Student: The target is a cysteine rich repeat-containing protein from Pseudomonas pohangensis.

Target sequence: MKKFFCALLITALLPSVSQAGNPALCYSIKNQDQKNQCLAVTQNQKALCYSIKDSDMKNACLAQVGGEQSRCYSIKDREQKERCLAEY

Starting minibinder: NPVIDILARKAKKYIKKGDRESLTRLANEIVEVMERVEAEMAANPGSEELEAQMAQLTQILDQANQANQALQ

Folding the sequences together gives this model.
């Protein structure tokens, strides 16, 4: 008959999903690489990944923000590489 | 390199103006050029000229991004 599904809307996940669109919290980060990564993700701005100095963090950022799985293979730290590849 | 010179002049202009939207667009333009240089570096490993071009692009990009963040 009629189905009324009002309670299953998952709009309360904004903090975990919309982190990609909320850069304000990034500006409190002191570490410049971590700030650039936060801003790149929240603004969907790949160009900020290219300003990251740590190569493993840069490659992880480019993979995530740019959708470039091949960047995961350039990560030197094994655990970070495996975490990067798990997102594909 | 005339493309890199143009990008550098744009960065100086937009930084002076405090034009954050133009700095964001310029950063994307710089990345497009960087990605073309990266492809050429893959085809020509060890090229000092391409490495220098990448270093110049990175410097311009860093200036644009840092200025944009300072204007927040």
């Amino acid at each position: 008959m009629k189905k009324f599904f009002c309670a299953l809307l998952i709009t309360a996940l904004l903090p975990s999903v919309s982190q990609a669109g909320n850069p304000a919290l990034c500006y409190s980060i002191k570490n410049q690489d971590q700030k650039n990564q936060c801003l790149a993700v929240t603004q969907n701005q790949k160009a900020l990944c290219y300003s990251i100095k740590d190569s493993d963090m840069k490659n992880a950022c480019l993979a995530q923000v740019g959708g470039e799985q091949s960047r995961c293979y350039s990560i030197k730290d094994r655990e970070q590489k495996e975490r990067c590849l798990a997102e594909y | 390199n005339p493309v890199i010179d143009i990008l550098a002049r744009k960065a100086k202009k937009y930084i002076k103006k405090g034009d954050r939207e133009s700095l964001t667009r310029l950063a994307n333009e710089i990345v497009e050029v960087m990605e073309r240089v990266e492809a050429e570096m893959a085809a020509n490993p060890g090229s000092e000229e391409l490495e220098a071009q990448m270093a110049q692009l990175t410097q311009i990009l860093d200036q644009a991004n840092q200025a944009n963040q300072a204007l927040q």

Tutor: All structures and binding effects here are predicted by computer rather than measured in a laboratory.

Student: The first candidate changes the binder's second helix with N28R/V31W/E35D. What do the old residues touch?

Tutor: N28 hydrogen-bonds to target Q45, V31 rests against A47 and Y50, and E35 forms a salt bridge with K46 and a hydrogen bond with Y50. Predicted binding is greatly reduced, and no reliable complex emerges. Tryptophan may be too bulky, but the three changes cannot be separated.

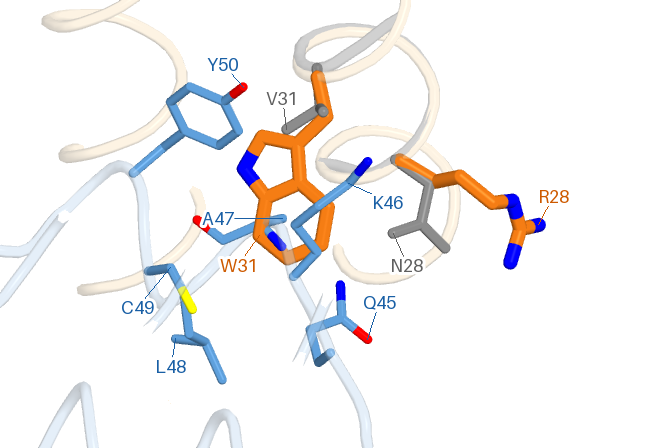
V31W and N28R overlaid on the earlier pose near target Q45, A47 and Y50, with old side chains gray, new ones orange and target residues blue. Each close-up shows one of several predicted models, with close polar atoms joined by dashes; some don't hold up in repeat predictions, and the text doesn't count them.

Student: What about V31L/T58H/D62E?

Tutor: Besides V31, this alters the third helix, where T58 grazes target K53 and D62 hydrogen-bonds to S51 and pairs with K53. The candidate is expected to be a much weaker binder, with no dependable placement. All three side chains grow, so crowding is plausible.

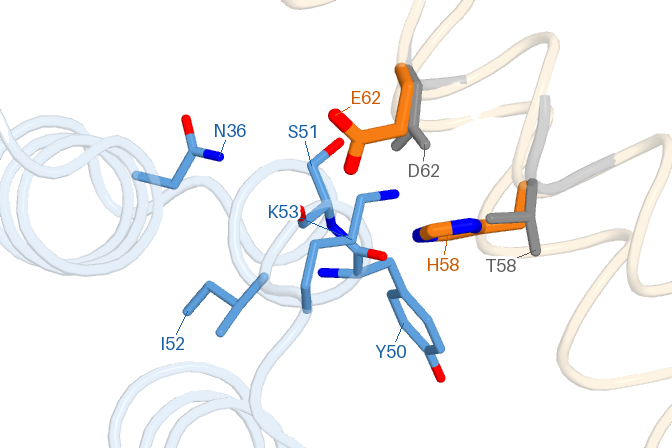
D62E and T58H overlaid on the earlier pose near target S51 and K53.

Student: And L61V alone?

Tutor: L61, in the third helix, lies against target Y50. Predicted binding is improved, making this the incumbent, the best design so far. Valine only brushes A47, Y50 and S51, and binder E35 loses its hydrogen bond to Y50, so the contacts do not explain the gain.

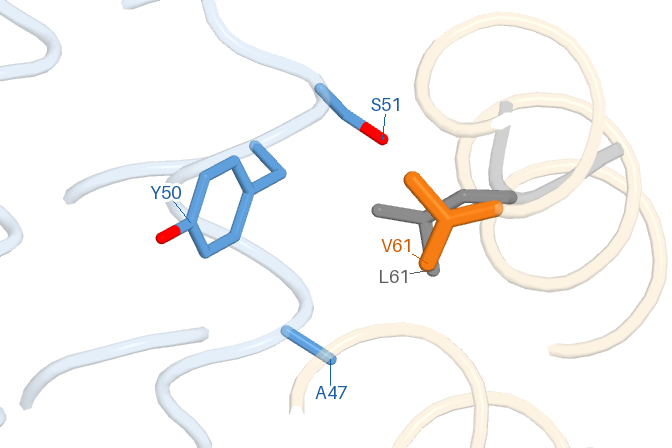
L61V beside target A47, Y50 and S51.

Student: What does E35K do to the incumbent?

Tutor: E35 pairs with target K46, though it also sits near the negative E68. The change is predicted to be very harmful, leaving no trustworthy pose. Lysine probably turns attraction to K46 into repulsion, outweighing any benefit from E68.

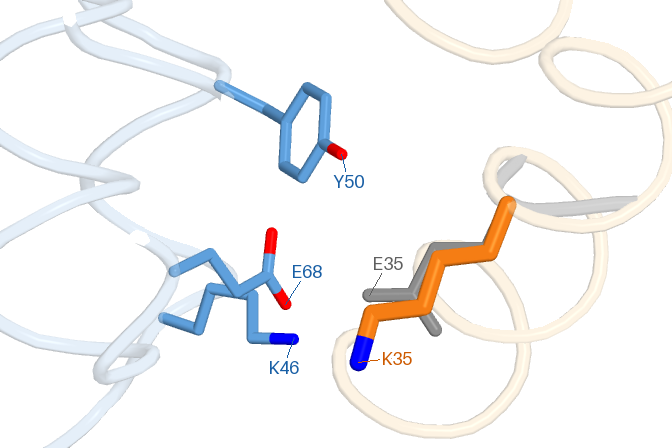
E35K overlaid on the earlier pose near target K46, Y50 and E68.

Student: How does P2I/A27L/V61L fare?

Tutor: Binder P2, in the first helix, has no lasting target contact. A27, in the second, grazes target A47, and V61 brushes A47, Y50 and S51. Predicted binding is reduced. L27 now presses on A47, L61 meets Y50 and S51, and E35 regains its bond to Y50. Binder Q69, however, trades hydrogen bonds with target Q32 and N36 for ones with Y27 and Q43. The binder may have shifted, or simply lost the advantage of valine.

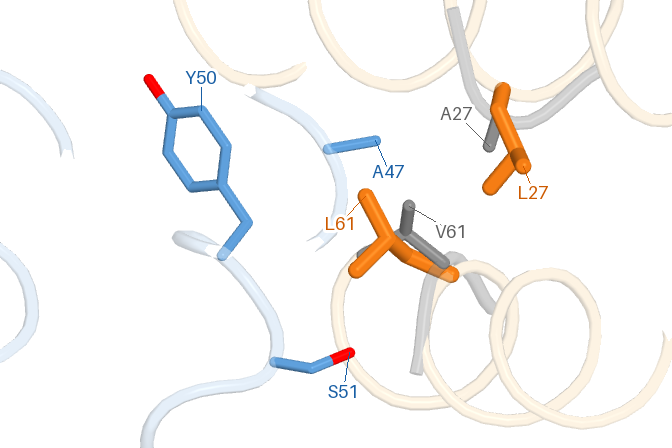
V61L and A27L near target A47, Y50 and S51.

Student: What about E35D by itself?

Tutor: This shortens the acid that pairs with target K46. Predicted binding is essentially unchanged, and the incumbent stays. Aspartate keeps the salt bridge, while binder V31, V61 and D62 gain packing against K46, Y50 and S51, respectively. Charge seems to matter more than length, which casts suspicion on the first candidate's other changes.

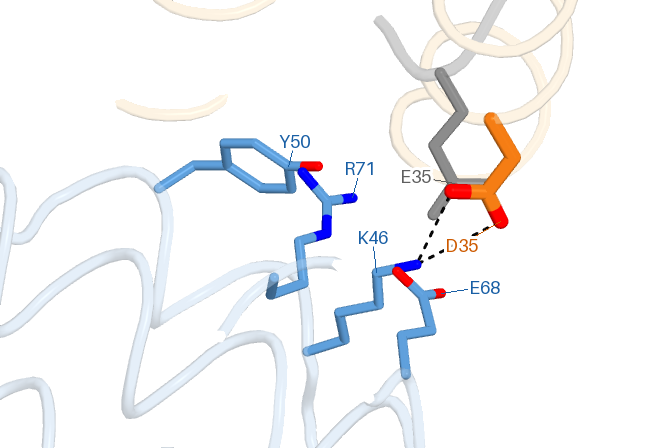
E35D near target K46, Y50 and E68.

Student: And V31M/T58Q/V61R?

Tutor: V31 sits against target A47 and Y50, while T58 and V61 both skim Y50. This is expected to be a far weaker binder, and its position is uncertain. Longer side chains may overfill the space around Y50, and arginine brings charge to a largely nonpolar contact.

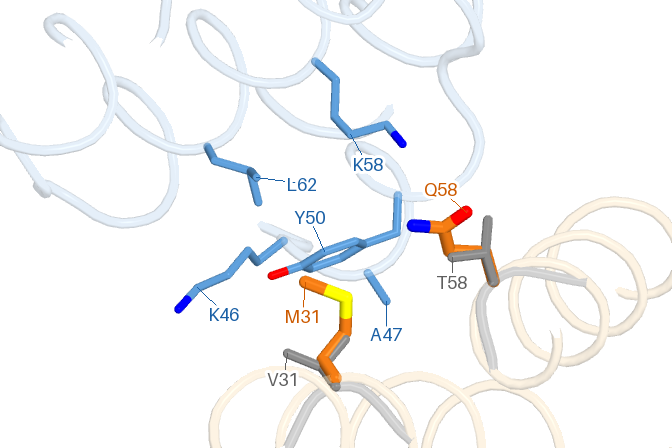
T58Q and V31M overlaid on the earlier pose near target K46, A47 and Y50.

Student: How about R20P/M41Q/E51K?

Tutor: Binder R20 and M41 are in the second helix and E51 is in the third, none in steady contact with the target. Together the changes are predicted to be helpful, and all are carried forward. The new residues make no lasting contacts either. They may act through the binder's own fold, since proline can suit the start of a helix, but that is conjecture.

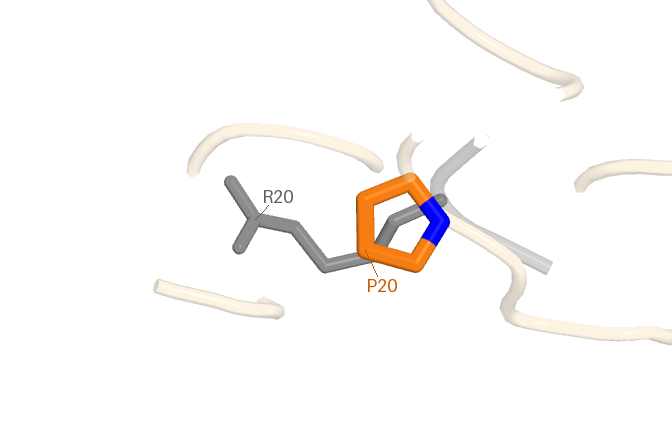
R20P, with no target residue close enough to be drawn.

Student: What happens with A39R/V61L/Q63A?

Tutor: Binder A39 and Q63 have no persistent target contact, and V61 lightly touches A47, Y50 and S51. Predicted binding is improved, so this becomes the incumbent. L61 packs against Y50, E35 recovers its hydrogen bond to that tyrosine, and D62 its salt bridge with K53. R39 and A63 make no steady contact. The recovered bonds may help, but leucine has also appeared in a less favorable candidate, so it cannot take sole credit.

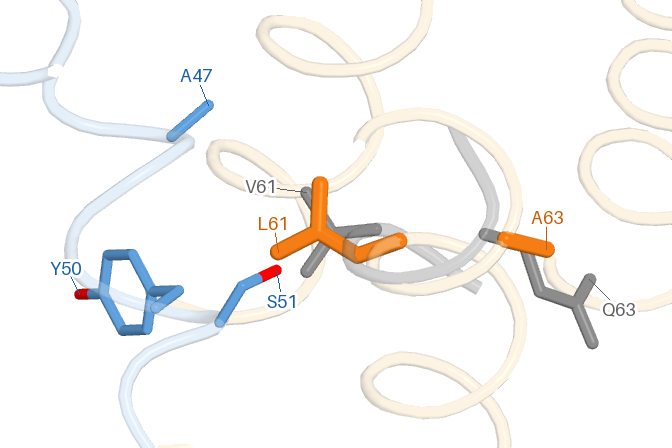
V61L and Q63A, shown with target A47, Y50 and S51.

Student: And Q69V?

Tutor: Q69, late in the third helix, rests on target Y27 and L39 and hydrogen-bonds to Q32 and N36. The change is predicted to be harmless but brings no gain, so the incumbent keeps glutamine. Valine retains the packing without the hydrogen bonds, suggesting that nonpolar contact is enough here.

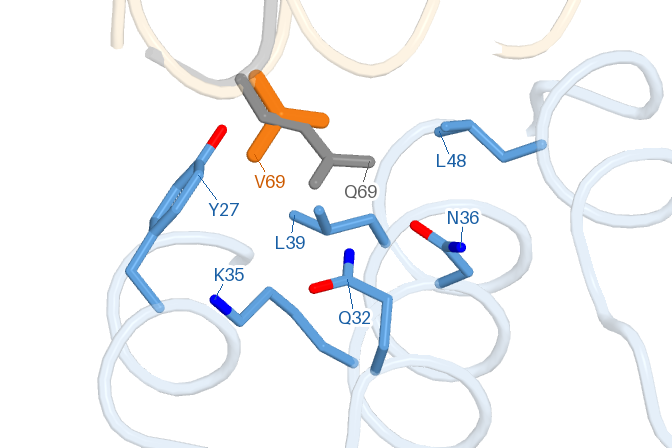
Q69V among target Y27, Q32, N36 and L39.

Student: What does E38R do?

Tutor: E38, in the second helix, hydrogen-bonds to target Y50 and forms a salt bridge with R71. Predicted binding is sharply reduced. The new arginine lies against R71 but makes neither bond. Placing two positive charges together, where opposite charges had paired, is the likely cost.

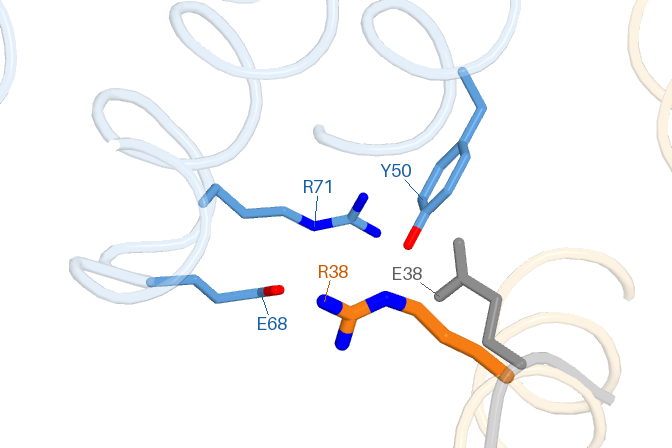
E38R near target Y50, E68 and R71.

Student: What about E35I/E38D/L61W?

Tutor: All three old residues touch target Y50, and the acids also pair with K46 and R71. The combination is predicted to be very harmful, and no convincing complex forms. Isoleucine cannot make a salt bridge, aspartate may fall short, and tryptophan may crowd Y50. Their separate effects are unknown.

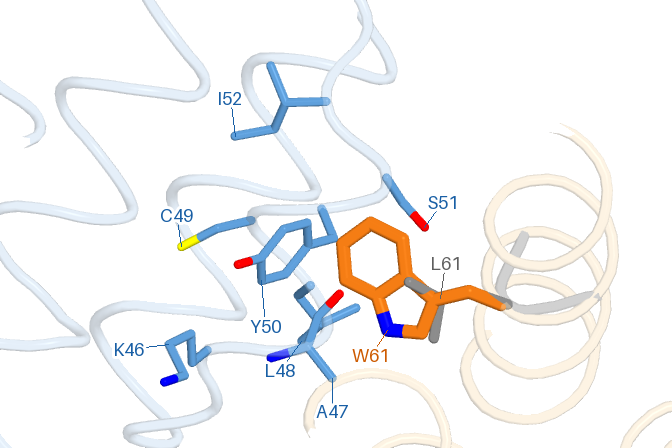
L61W overlaid on the earlier pose near target A47, Y50 and S51.

Student: And E35N alone?

Tutor: E35 currently bonds to both K46 and Y50 on the target. This candidate is expected to be a much weaker binder, with no reliable pose. Asparagine resembles the aspartate tolerated in an earlier incumbent but is neutral, which points to negative charge as the requirement.

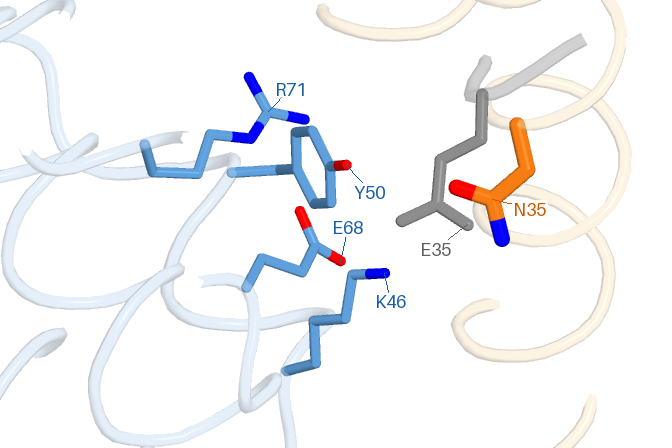
E35N near target K46, Y50 and E68.

Student: How does E35Q/E38K/L61R compare?

Tutor: These again replace the acids paired with target K46 and R71 and the leucine against Y50. Predicted binding is greatly reduced, and the placement is unresolved. Losing both acids while adding positive charge probably clashes with this basic patch, consistent with the single changes at 35 and 38.

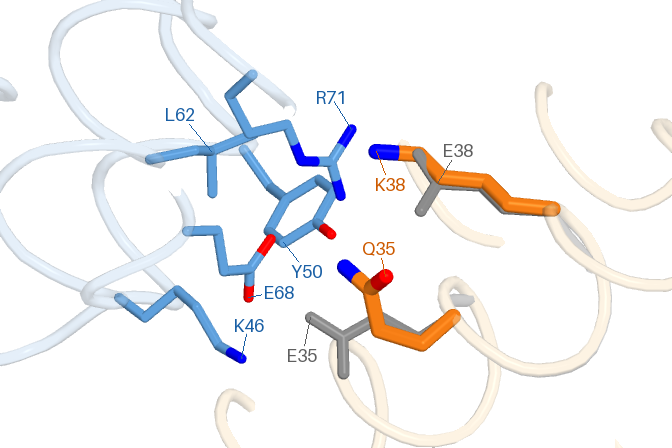
E35Q and E38K overlaid on the earlier pose near target K46, Y50 and R71.

Student: What about T24V/N28R/E35A?

Tutor: In the incumbent's second helix, T24 grazes target Q45, N28 just reaches A47, and E35 bonds to K46 and Y50. The set is predicted to be highly harmful, yielding no dependable complex. Removing the acid could be sufficient, so this says little about the other two changes.

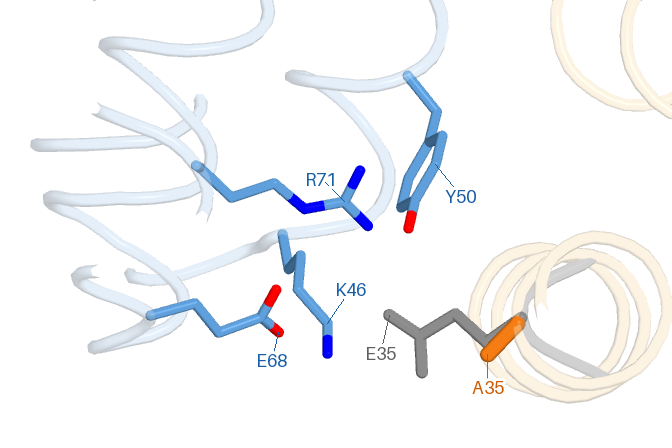
E35A overlaid on the earlier pose near target K46, Y50 and E68.

Student: And M34K/D62K/Q72L?

Tutor: Binder M34, in the second helix, packs against target Y50, D62 bonds to S51 and K53, and the terminal Q72 rests on Y27. A far weaker binder is expected, with no credible pose. Lysine at 62 may repel K53, and lysine at 34 may suit the tyrosine less well than methionine, though neither is isolated.

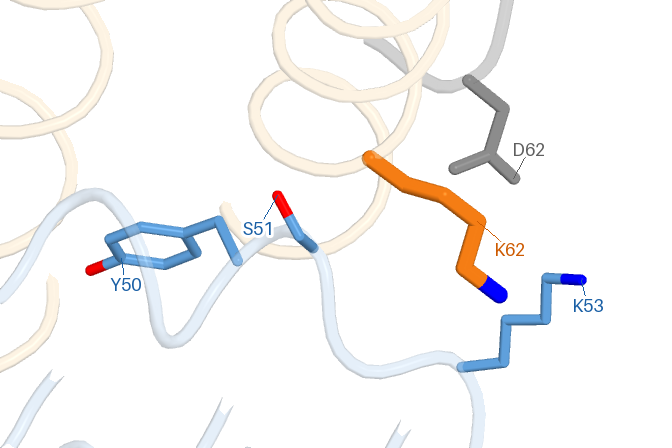
D62K near target Y50, S51 and K53.

Student: Which design is best overall?

Tutor: The incumbent carrying R20P/A39R/M41Q/E51K/Q63A, with leucine restored at 61.

Final sequence: NPVIDILARKAKKYIKKGDPESLTRLANEIVEVMERVEREQAANPGSEELKAQMAQLTQILDAANQANQALQ

Its predicted binding is greatly improved over the start, and its interface is modelled with confidence. None of the five changed residues steadily touches the target, so their benefit is presumably indirect.

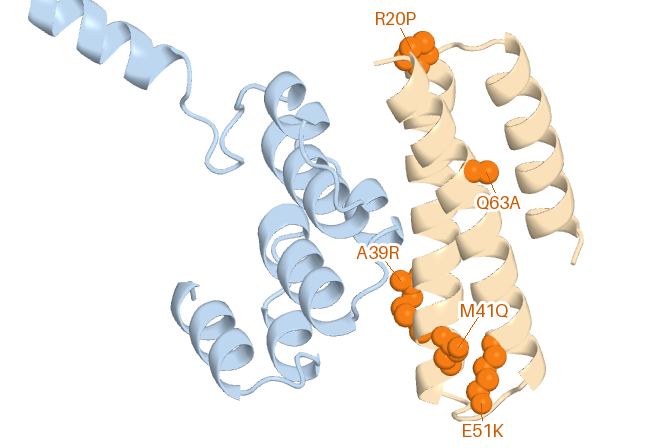
The final complex, with the target pale blue, the binder pale orange and side chains that differ from the start as orange spheres.

Student: So what does this target want from a binder?

Tutor: The predictions favor acids facing its positive residues. Binder position 35 needs a negative charge for target K46, either glutamate or, in the one design where it is isolated, aspartate. E38 pairs with R71, and D62 with K53, although the evidence for 62 comes only from combined changes.

Around target Y50, they favor modest nonpolar side chains: binder V31, M34, and leucine or valine at 61. Binder N65 hydrogen-bonds to target S51 and the backbone of A47 and packs on L48, but no candidate changes it. Position 69 accepts glutamine or valine against target Y27 and L39, with binder Q72 also resting on Y27.

They disfavor neutral or positive residues at 35, positive charge at 38 and probably 62, and, less certainly, bulky or charged replacements for the nonpolar residues around Y50.